# Fitting a nanobody to a winged helix protein

An exposed protein strand poses two chemical problems at once. Its backbone offers hydrogen bonds only to a partner in the right alignment, while the oily side chains nearby call for a complementary shape. Here that surface belongs to a winged helix DNA-binding domain-containing protein from the Terrabacteria group, and the binder is a nanobody. Every structure and outcome below comes from computation, not from a laboratory measurement.

Target sequence: MTDHGSDSALFTWKDFSRFVQVAPVARGWLVLWGHYREMGRVRELRGNRTYADLTGVRRRVADSVFELTRDQALVTEALVRFDHTPFPTLSRDPQPTSL

Starting nanobody: QVQLVESGGGLVQAGGSLRLSCAVSGRTSGIKAMGWFRQAPGKEREFVATIVVRFDVALYADSVKGRFTISRDTAKNMVFLQMNSLKIEDTALYYCAVALTFDFKTASRPSSYDYWGQGTQVTVSS

A model of the two together, with the target as the first chain:
């Protein structure tokens, strides 16, 4: 994984050569998934998707772990880690005033 | 400004391998993607592969997946393209290119890349 301090992922799941990563972007959340291809540091991306909210992100993480592993126990483990990740609230729009 | 110099092209038999190199110099701190394109005579410039710097991940054109590997040496500002199992249709002028902005939706478009090398010729013979 690259520089922790600037464009760092907020969630990374890894199993052997497989990865699923979640990072903030201007209009929400980016999910990346793929695998390492050789001993180099550059990972091969199999897919990416952007989501407006974490509900979509959570589903994508589950689907990506299953697509990479075909192992429901690993999906469950990844979602437990996801649910314990302190994602920040990312919004450029003014919040509605609440009572 | 960024300068790019490709090398490693040549003549190779089908089924063979070549490794292309690209030396990247100048103001490199703003580079968001570094990749390879190719152009065969009479055709448009075609995406081959790119490295997305923020995430250190590689994207490949479908026509080269499994045969080509893009890599880099960050310390030397070098980008490489290992080309295995070469086919006659891989014959082209190969360009190194870098982008100062990056979007996954436009990563394969030549217009998304800001600086280009002059190219190195790869010729695959039967």

Residues are numbered sequentially along each chain, without an antibody numbering scheme. Mutations are always in the nanobody, whose binding loops are CDR1, CDR2 and CDR3.

## The strand edge and leucine patch

Trial 1 changes Asp56 to Ile, and predicted affinity falls sharply. In CDR2, Asp56 rests against the target's Val42 and forms a backbone-to-backbone hydrogen bond with its Arg43. The variant has no reliable modelled position on the target. Isoleucine branches close to the backbone, so it may favor a loop shape that pairs poorly.

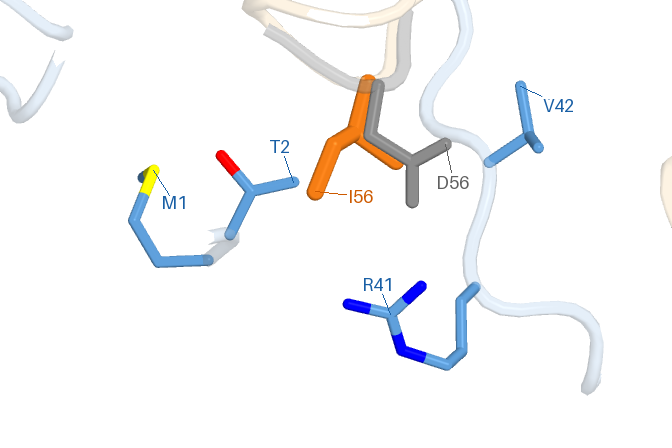
Asp56 to Ile, overlaid on the earlier design's pose near target Arg41 and Val42, with the old side chain gray, the new one orange and target residues blue. The close-ups each come from a single predicted structure, whose polar contacts are dashed; the description keeps to bonds found in a majority of the models.

Trial 2, Arg54 to His, is predicted to make the binder stick far less tightly. This CDR2 arginine forms a salt bridge with the target's Asp7 and hydrogen bonds to the backbone of Asp7 and Pro24. With histidine, the docking becomes uncertain. The shorter ring probably cannot reproduce arginine's reach and hydrogen bonding.

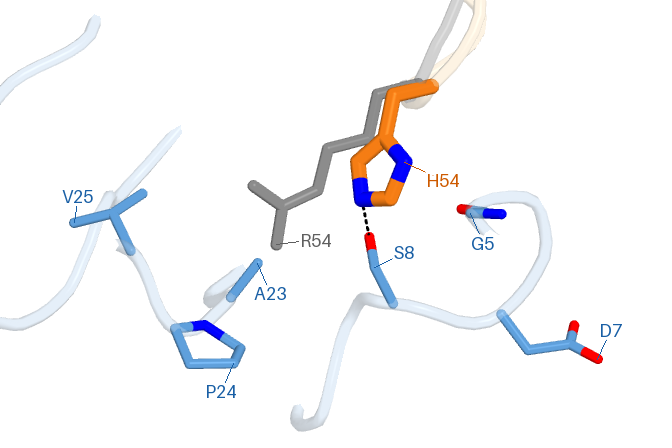
Arg54 to His beside target Asp7, Pro24 and Val25.

In trial 3, Phe104 to Tyr is computed to be strongly unfavorable. Phe104 extends from CDR3 to the target's Leu30, Leu32, Leu45 and Asn48, a mostly oily patch. Tyrosine adds only a hydroxyl, yet no dependable complex emerges. The patch may lack room for that group, or a partner to replace the water it sheds.

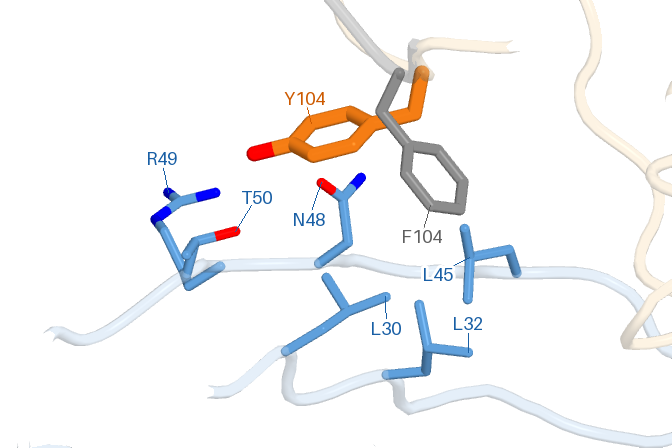
Phe104 to Tyr, overlaid on the earlier pose near target Leu30, Leu32, Leu45 and Asn48.

Trial 4 tests Val57 to Phe, and the predicted verdict is a badly impaired binder. Val57 in CDR2 lies against the target's Arg43 and Leu45, and the variant finds no convincing placement. A large ring could hold the neighboring backbones too far apart to pair.

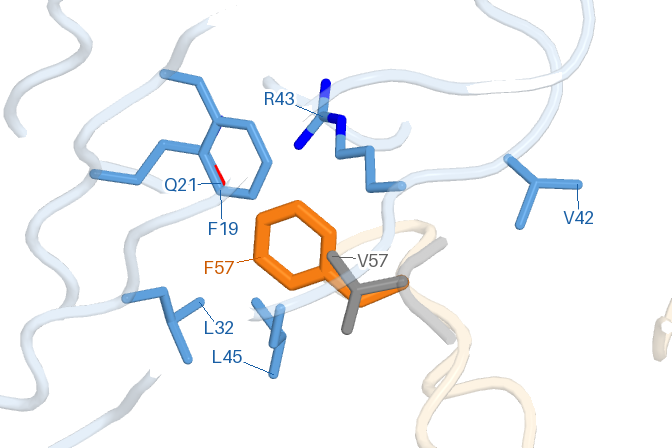
Val57 to Phe among target Phe19, Arg43 and Leu45.

## The loops and the target's chain ends

Trial 5 combines Met34 to Leu with Phe102 to Val, and the complex is predicted to hold about as tightly as the best design so far. Position 34 in CDR1 makes no lasting contact before or after. In CDR3, Val102 gains what Phe102 lacked: side-chain contact and a backbone hydrogen bond with the target's last residue, Leu99.

The binder also repositions. Its Thr69 replaces its Ile51 against target Val42, and its Arg54 loses the salt bridge to Asp7. Gains and losses may cancel, and neither mutation is kept.

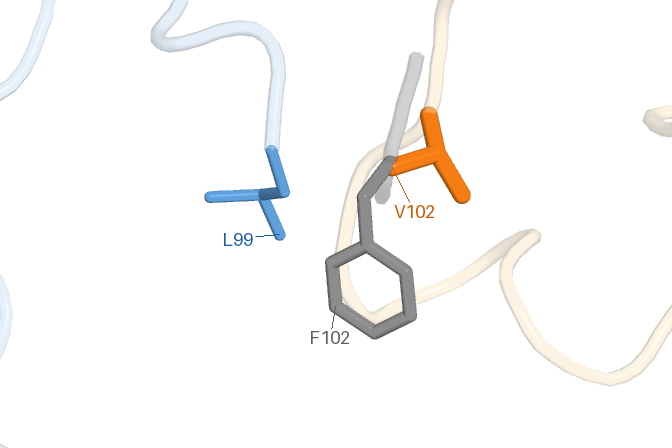
Phe102 to Val beside target Leu99.

Trial 6, Val57 to Leu, is predicted to be strongly affinity-lowering. Valine's fit against target Arg43 and Leu45 gives way to an uncertain docking. Leucine is just as oily and only one carbon larger, so this result and the phenylalanine one together suggest a tight limit on size or shape.

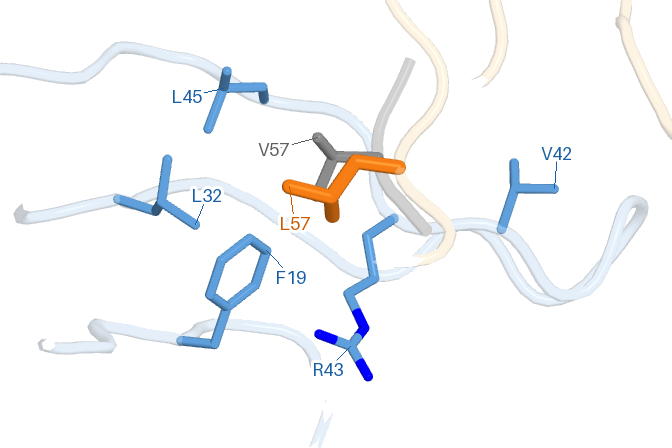
Val57 to Leu among target Phe19, Leu32, Arg43 and Leu45.

With Thr101 to Asn and Lys105 to Asp introduced in trial 7, predicted affinity rises. Neither CDR3 position touches the target consistently, before or after. Elsewhere, the binder's Phe55 and Phe102 gain contact with target Leu99, while its Ile51 leaves Val42 and its Arg54 gives up the Asp7 salt bridge, which therefore seems dispensable.

The charge reversal or an altered loop shape might help indirectly, but the mutations cannot be credited separately. Both are carried forward in the new best design so far.

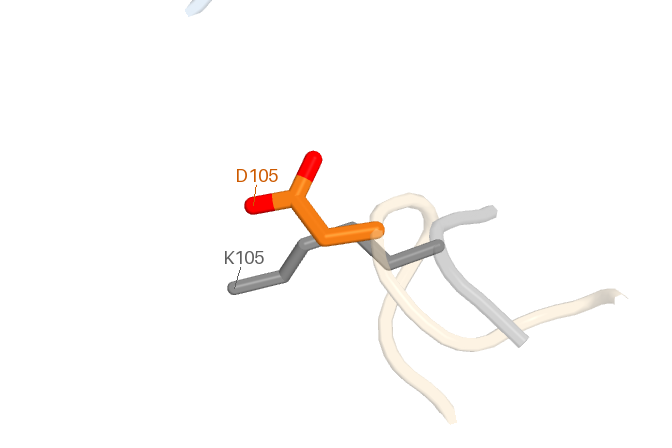
Lys105 to Asp, with no target residue close enough to draw.

Trial 8, Arg54 to Lys with Phe104 to Asn, is expected to loosen the binder's grip greatly. Arg54 now hydrogen bonds to the target's Pro24 backbone and touches Leu99, while Phe104 covers the leucine patch. The variant cannot be placed with confidence. Lysine keeps the charge but loses arginine's flat, hydrogen-bonding tip, and asparagine brings a polar group to an oily surface. Either could be responsible.

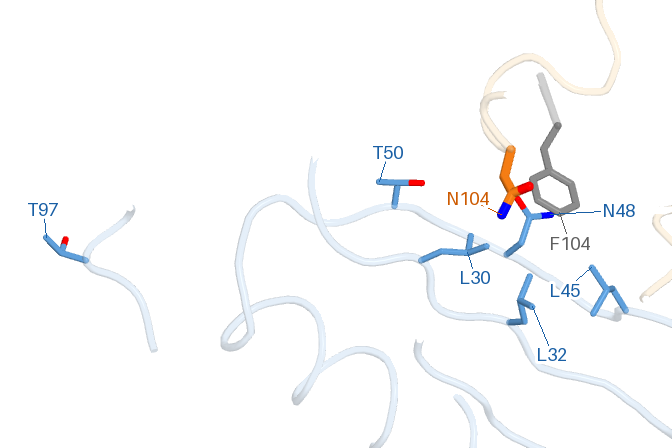
Phe104 to Asn near target Leu30, Leu32, Leu45 and Asn48.

## CDR2 along the target strand

In trial 9, Ala58 to Thr is predicted to be very unfavorable. The backbone of Ala58 hydrogen bonds to the backbone of target Arg43 and Leu45, as in a beta sheet. Threonine usually suits strands, yet here no clear binding arrangement remains. Such close pairing may leave room for only a small side chain.

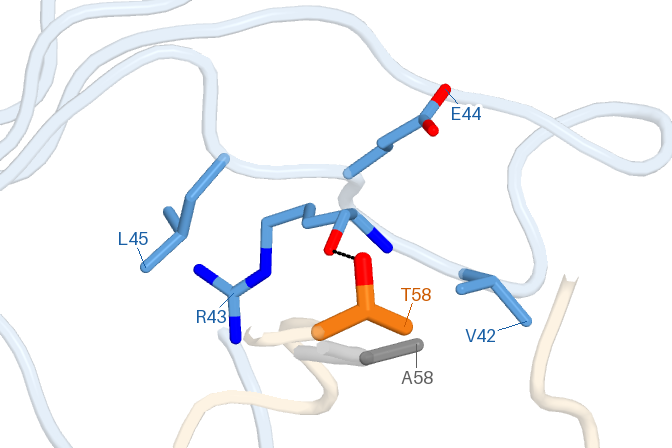
Ala58 to Thr alongside target Val42, Arg43, Glu44 and Leu45.

Trial 10 pairs Asp56 to Tyr with Phe102 to Asn, and the computed verdict is an impaired binder. In the best design so far, Asp56 touches and hydrogen bonds to the target's His4. Tyr56 instead pairs its backbone with Arg43, while Asn102 loses the contact with Leu99.

The binder settles differently, bringing its Asp103 against target Val25 and into a hydrogen bond with the Ala26 backbone. However, its Phe55 leaves Leu99, and its Ala58 and Leu59 both release Leu45. That fraying of the strand pairing plausibly outweighs the gains, though neither mutation can be blamed alone.

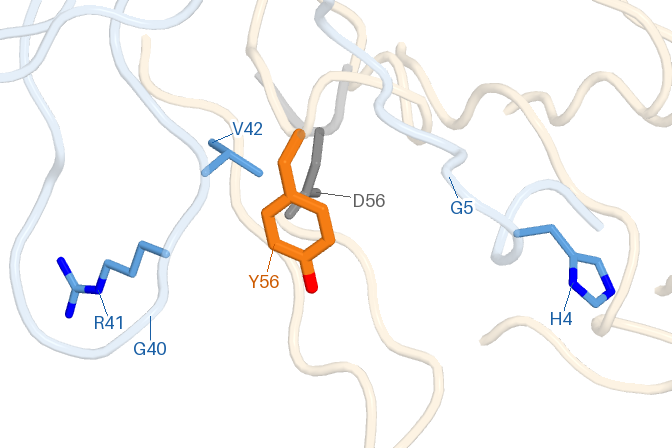
Asp56 to Tyr near target His4, Arg41 and Val42.

Trial 11 makes Phe55 to Met and Ala58 to Lys, giving a complex predicted to be much weaker than the best design so far. Phe55 nestles against target Ala23, Leu30, Leu32 and Leu99, with a backbone hydrogen bond to Arg43, and Ala58 pairs with the strand. Modelling yields no trustworthy docking for the variant. Flexible methionine may replace the ring poorly, lysine may crowd the pairing, or both.

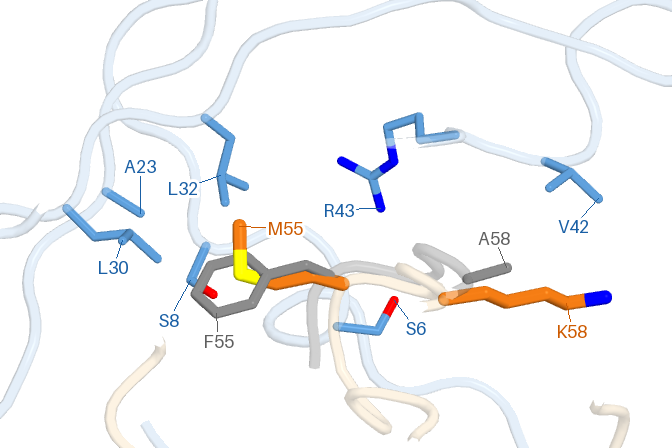
Phe55 to Met and Ala58 to Lys near target Ala23, Leu30, Leu32 and Arg43.

Trial 12, Phe55 to Leu alone, is computed to lower affinity severely. The ring's contacts with target Ala23 and the leucines are lost along with any well-defined placement. Since leucine is also hydrophobic, the site probably needs the breadth and flatness of a ring.

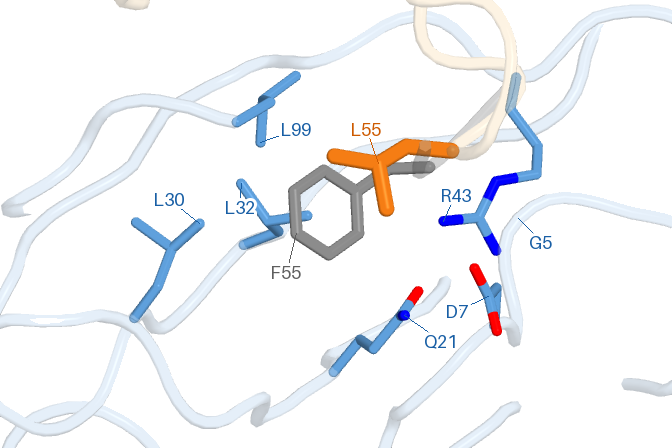
Phe55 to Leu, overlaid on the earlier pose near target Leu30, Leu32, Arg43 and Leu99.

## In and around the leucine patch

With Val52 to Arg and Phe104 to Leu in trial 13, predicted affinity drops steeply. Val52 in CDR2 touches target Leu99, and Phe104 spans the leucine patch. The variant's position on the target is unresolved. A long charged side chain at 52 or a smaller one at 104 could each explain this.

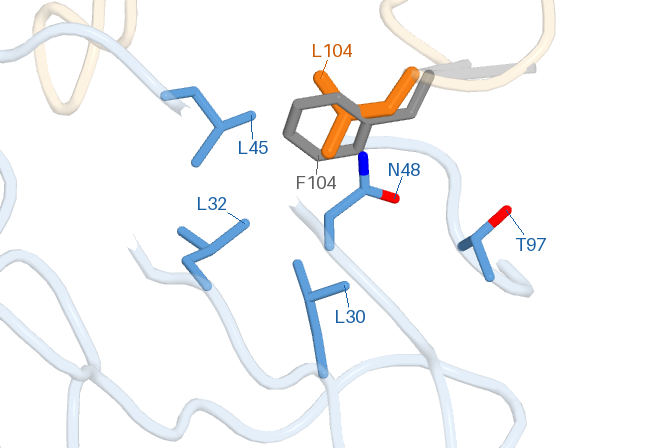
Phe104 to Leu, overlaid on the earlier pose near target Leu30, Leu32, Leu45 and Asn48.

Trial 14, Ala99 to Gly, is predicted to leave the binder sticking about as before. This CDR3 position makes no persistent target contact in either form. The binder's Phe55 and Phe102 lose touch with the target's Leu99, suggesting that those contacts contribute little. The mutation is not kept.

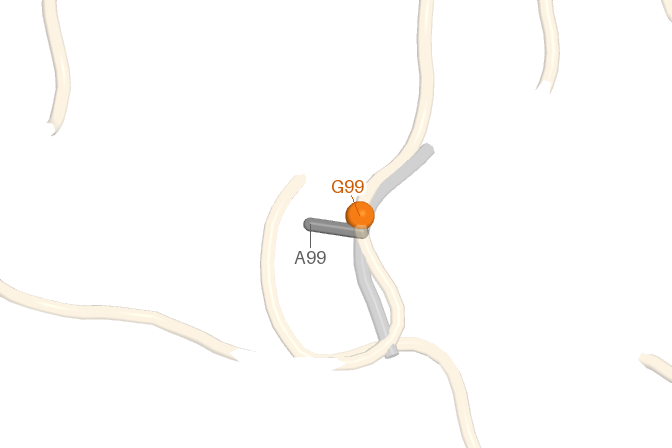
Ala99 to Gly, with no target residue within drawing range.

In trial 15, Ile51 to Asn is computed to be favorable. By now Ile51 in CDR2 makes no regular target contact, and neither does asparagine. The binder's Asp56 regains a backbone hydrogen bond to target Arg43, while its Phe55 and Phe102 let go of Leu99. Asparagine may help CDR2 align with the strand, although the contacts do not show how. This variant becomes the best design so far.

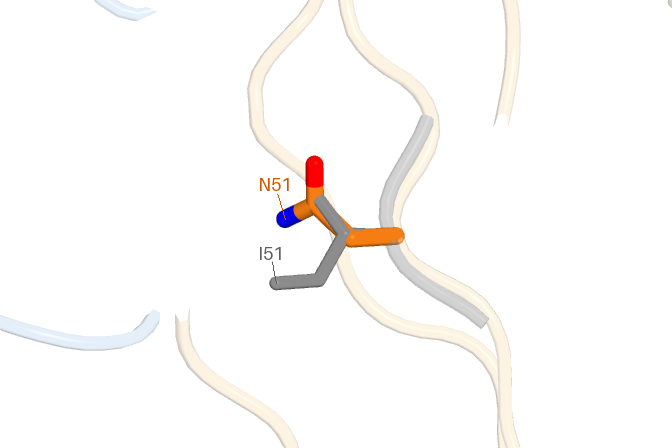
Ile51 to Asn, with no target residue near enough to show.

Trial 16 combines Asp56 to Ser with Phe104 to Trp, and the predicted verdict is a greatly impaired binder. Beforehand, Asp56 bonds through the backbone to target Arg43 and Phe104 fits the leucine patch. Afterward, no credible docking is found. Tryptophan may be too bulky, or serine may support the loop less well than aspartate; the trial cannot separate them.

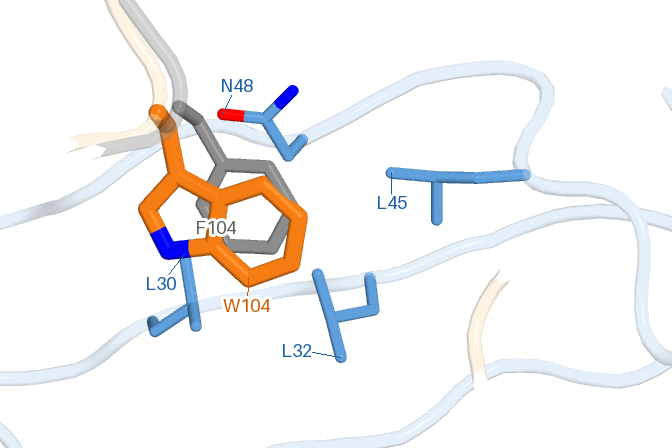
Phe104 to Trp, overlaid on the earlier pose near target Leu30, Leu32, Leu45 and Asn48.

## The interface as a whole

The overall best design comes from trial 15 and carries Ile51 to Asn, Thr101 to Asn and Lys105 to Asp. It is predicted to bind far better than the start, though the modelled interface is only moderately certain.

Final nanobody: QVQLVESGGGLVQAGGSLRLSCAVSGRTSGIKAMGWFRQAPGKEREFVATNVVRFDVALYADSVKGRFTISRDTAKNMVFLQMNSLKIEDTALYYCAVALNFDFDTASRPSSYDYWGQGTQVTVSS

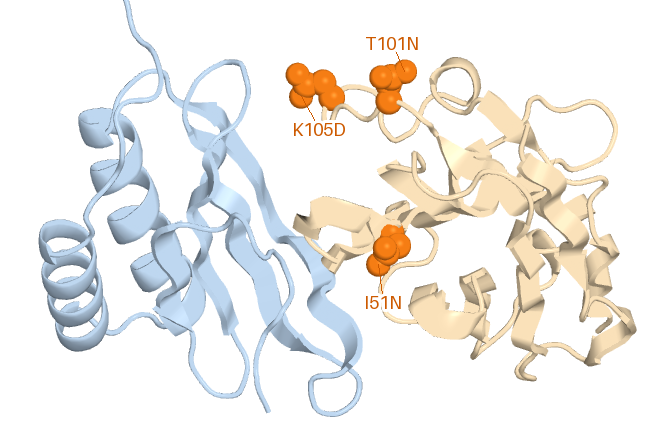
The final complex, with the target pale blue, the binder pale orange and side chains that differ from the start as orange spheres.

The predictions favor a CDR2 that lies closely along the target's strand from Val42 to Leu45. The binder's Phe55, Asp56 and Ala58 supply backbone hydrogen bonds, and its Leu59, Tyr60 and Thr69 rest against Leu45, Glu44 and Val42 respectively. Compact side chains suit this stretch: alanine at 58, and valine at 57 against target Phe19, Arg43 and Leu45. Aspartate is preferred at 56, and arginine at 54, where it reaches the target's Pro24 backbone.

For the oily surface around target Leu30 and Leu32, the predictions favor phenylalanine at both 55 and 104. They argue against enlarging 57 or 58, removing the ring at 55, or adding a hydroxyl at 104, and they give little reason to chase the target's Asp7 or Leu99. The predicted gains come from keeping the central side chains intact and placing polar residues at 51, 101 and 105, just outside direct contact.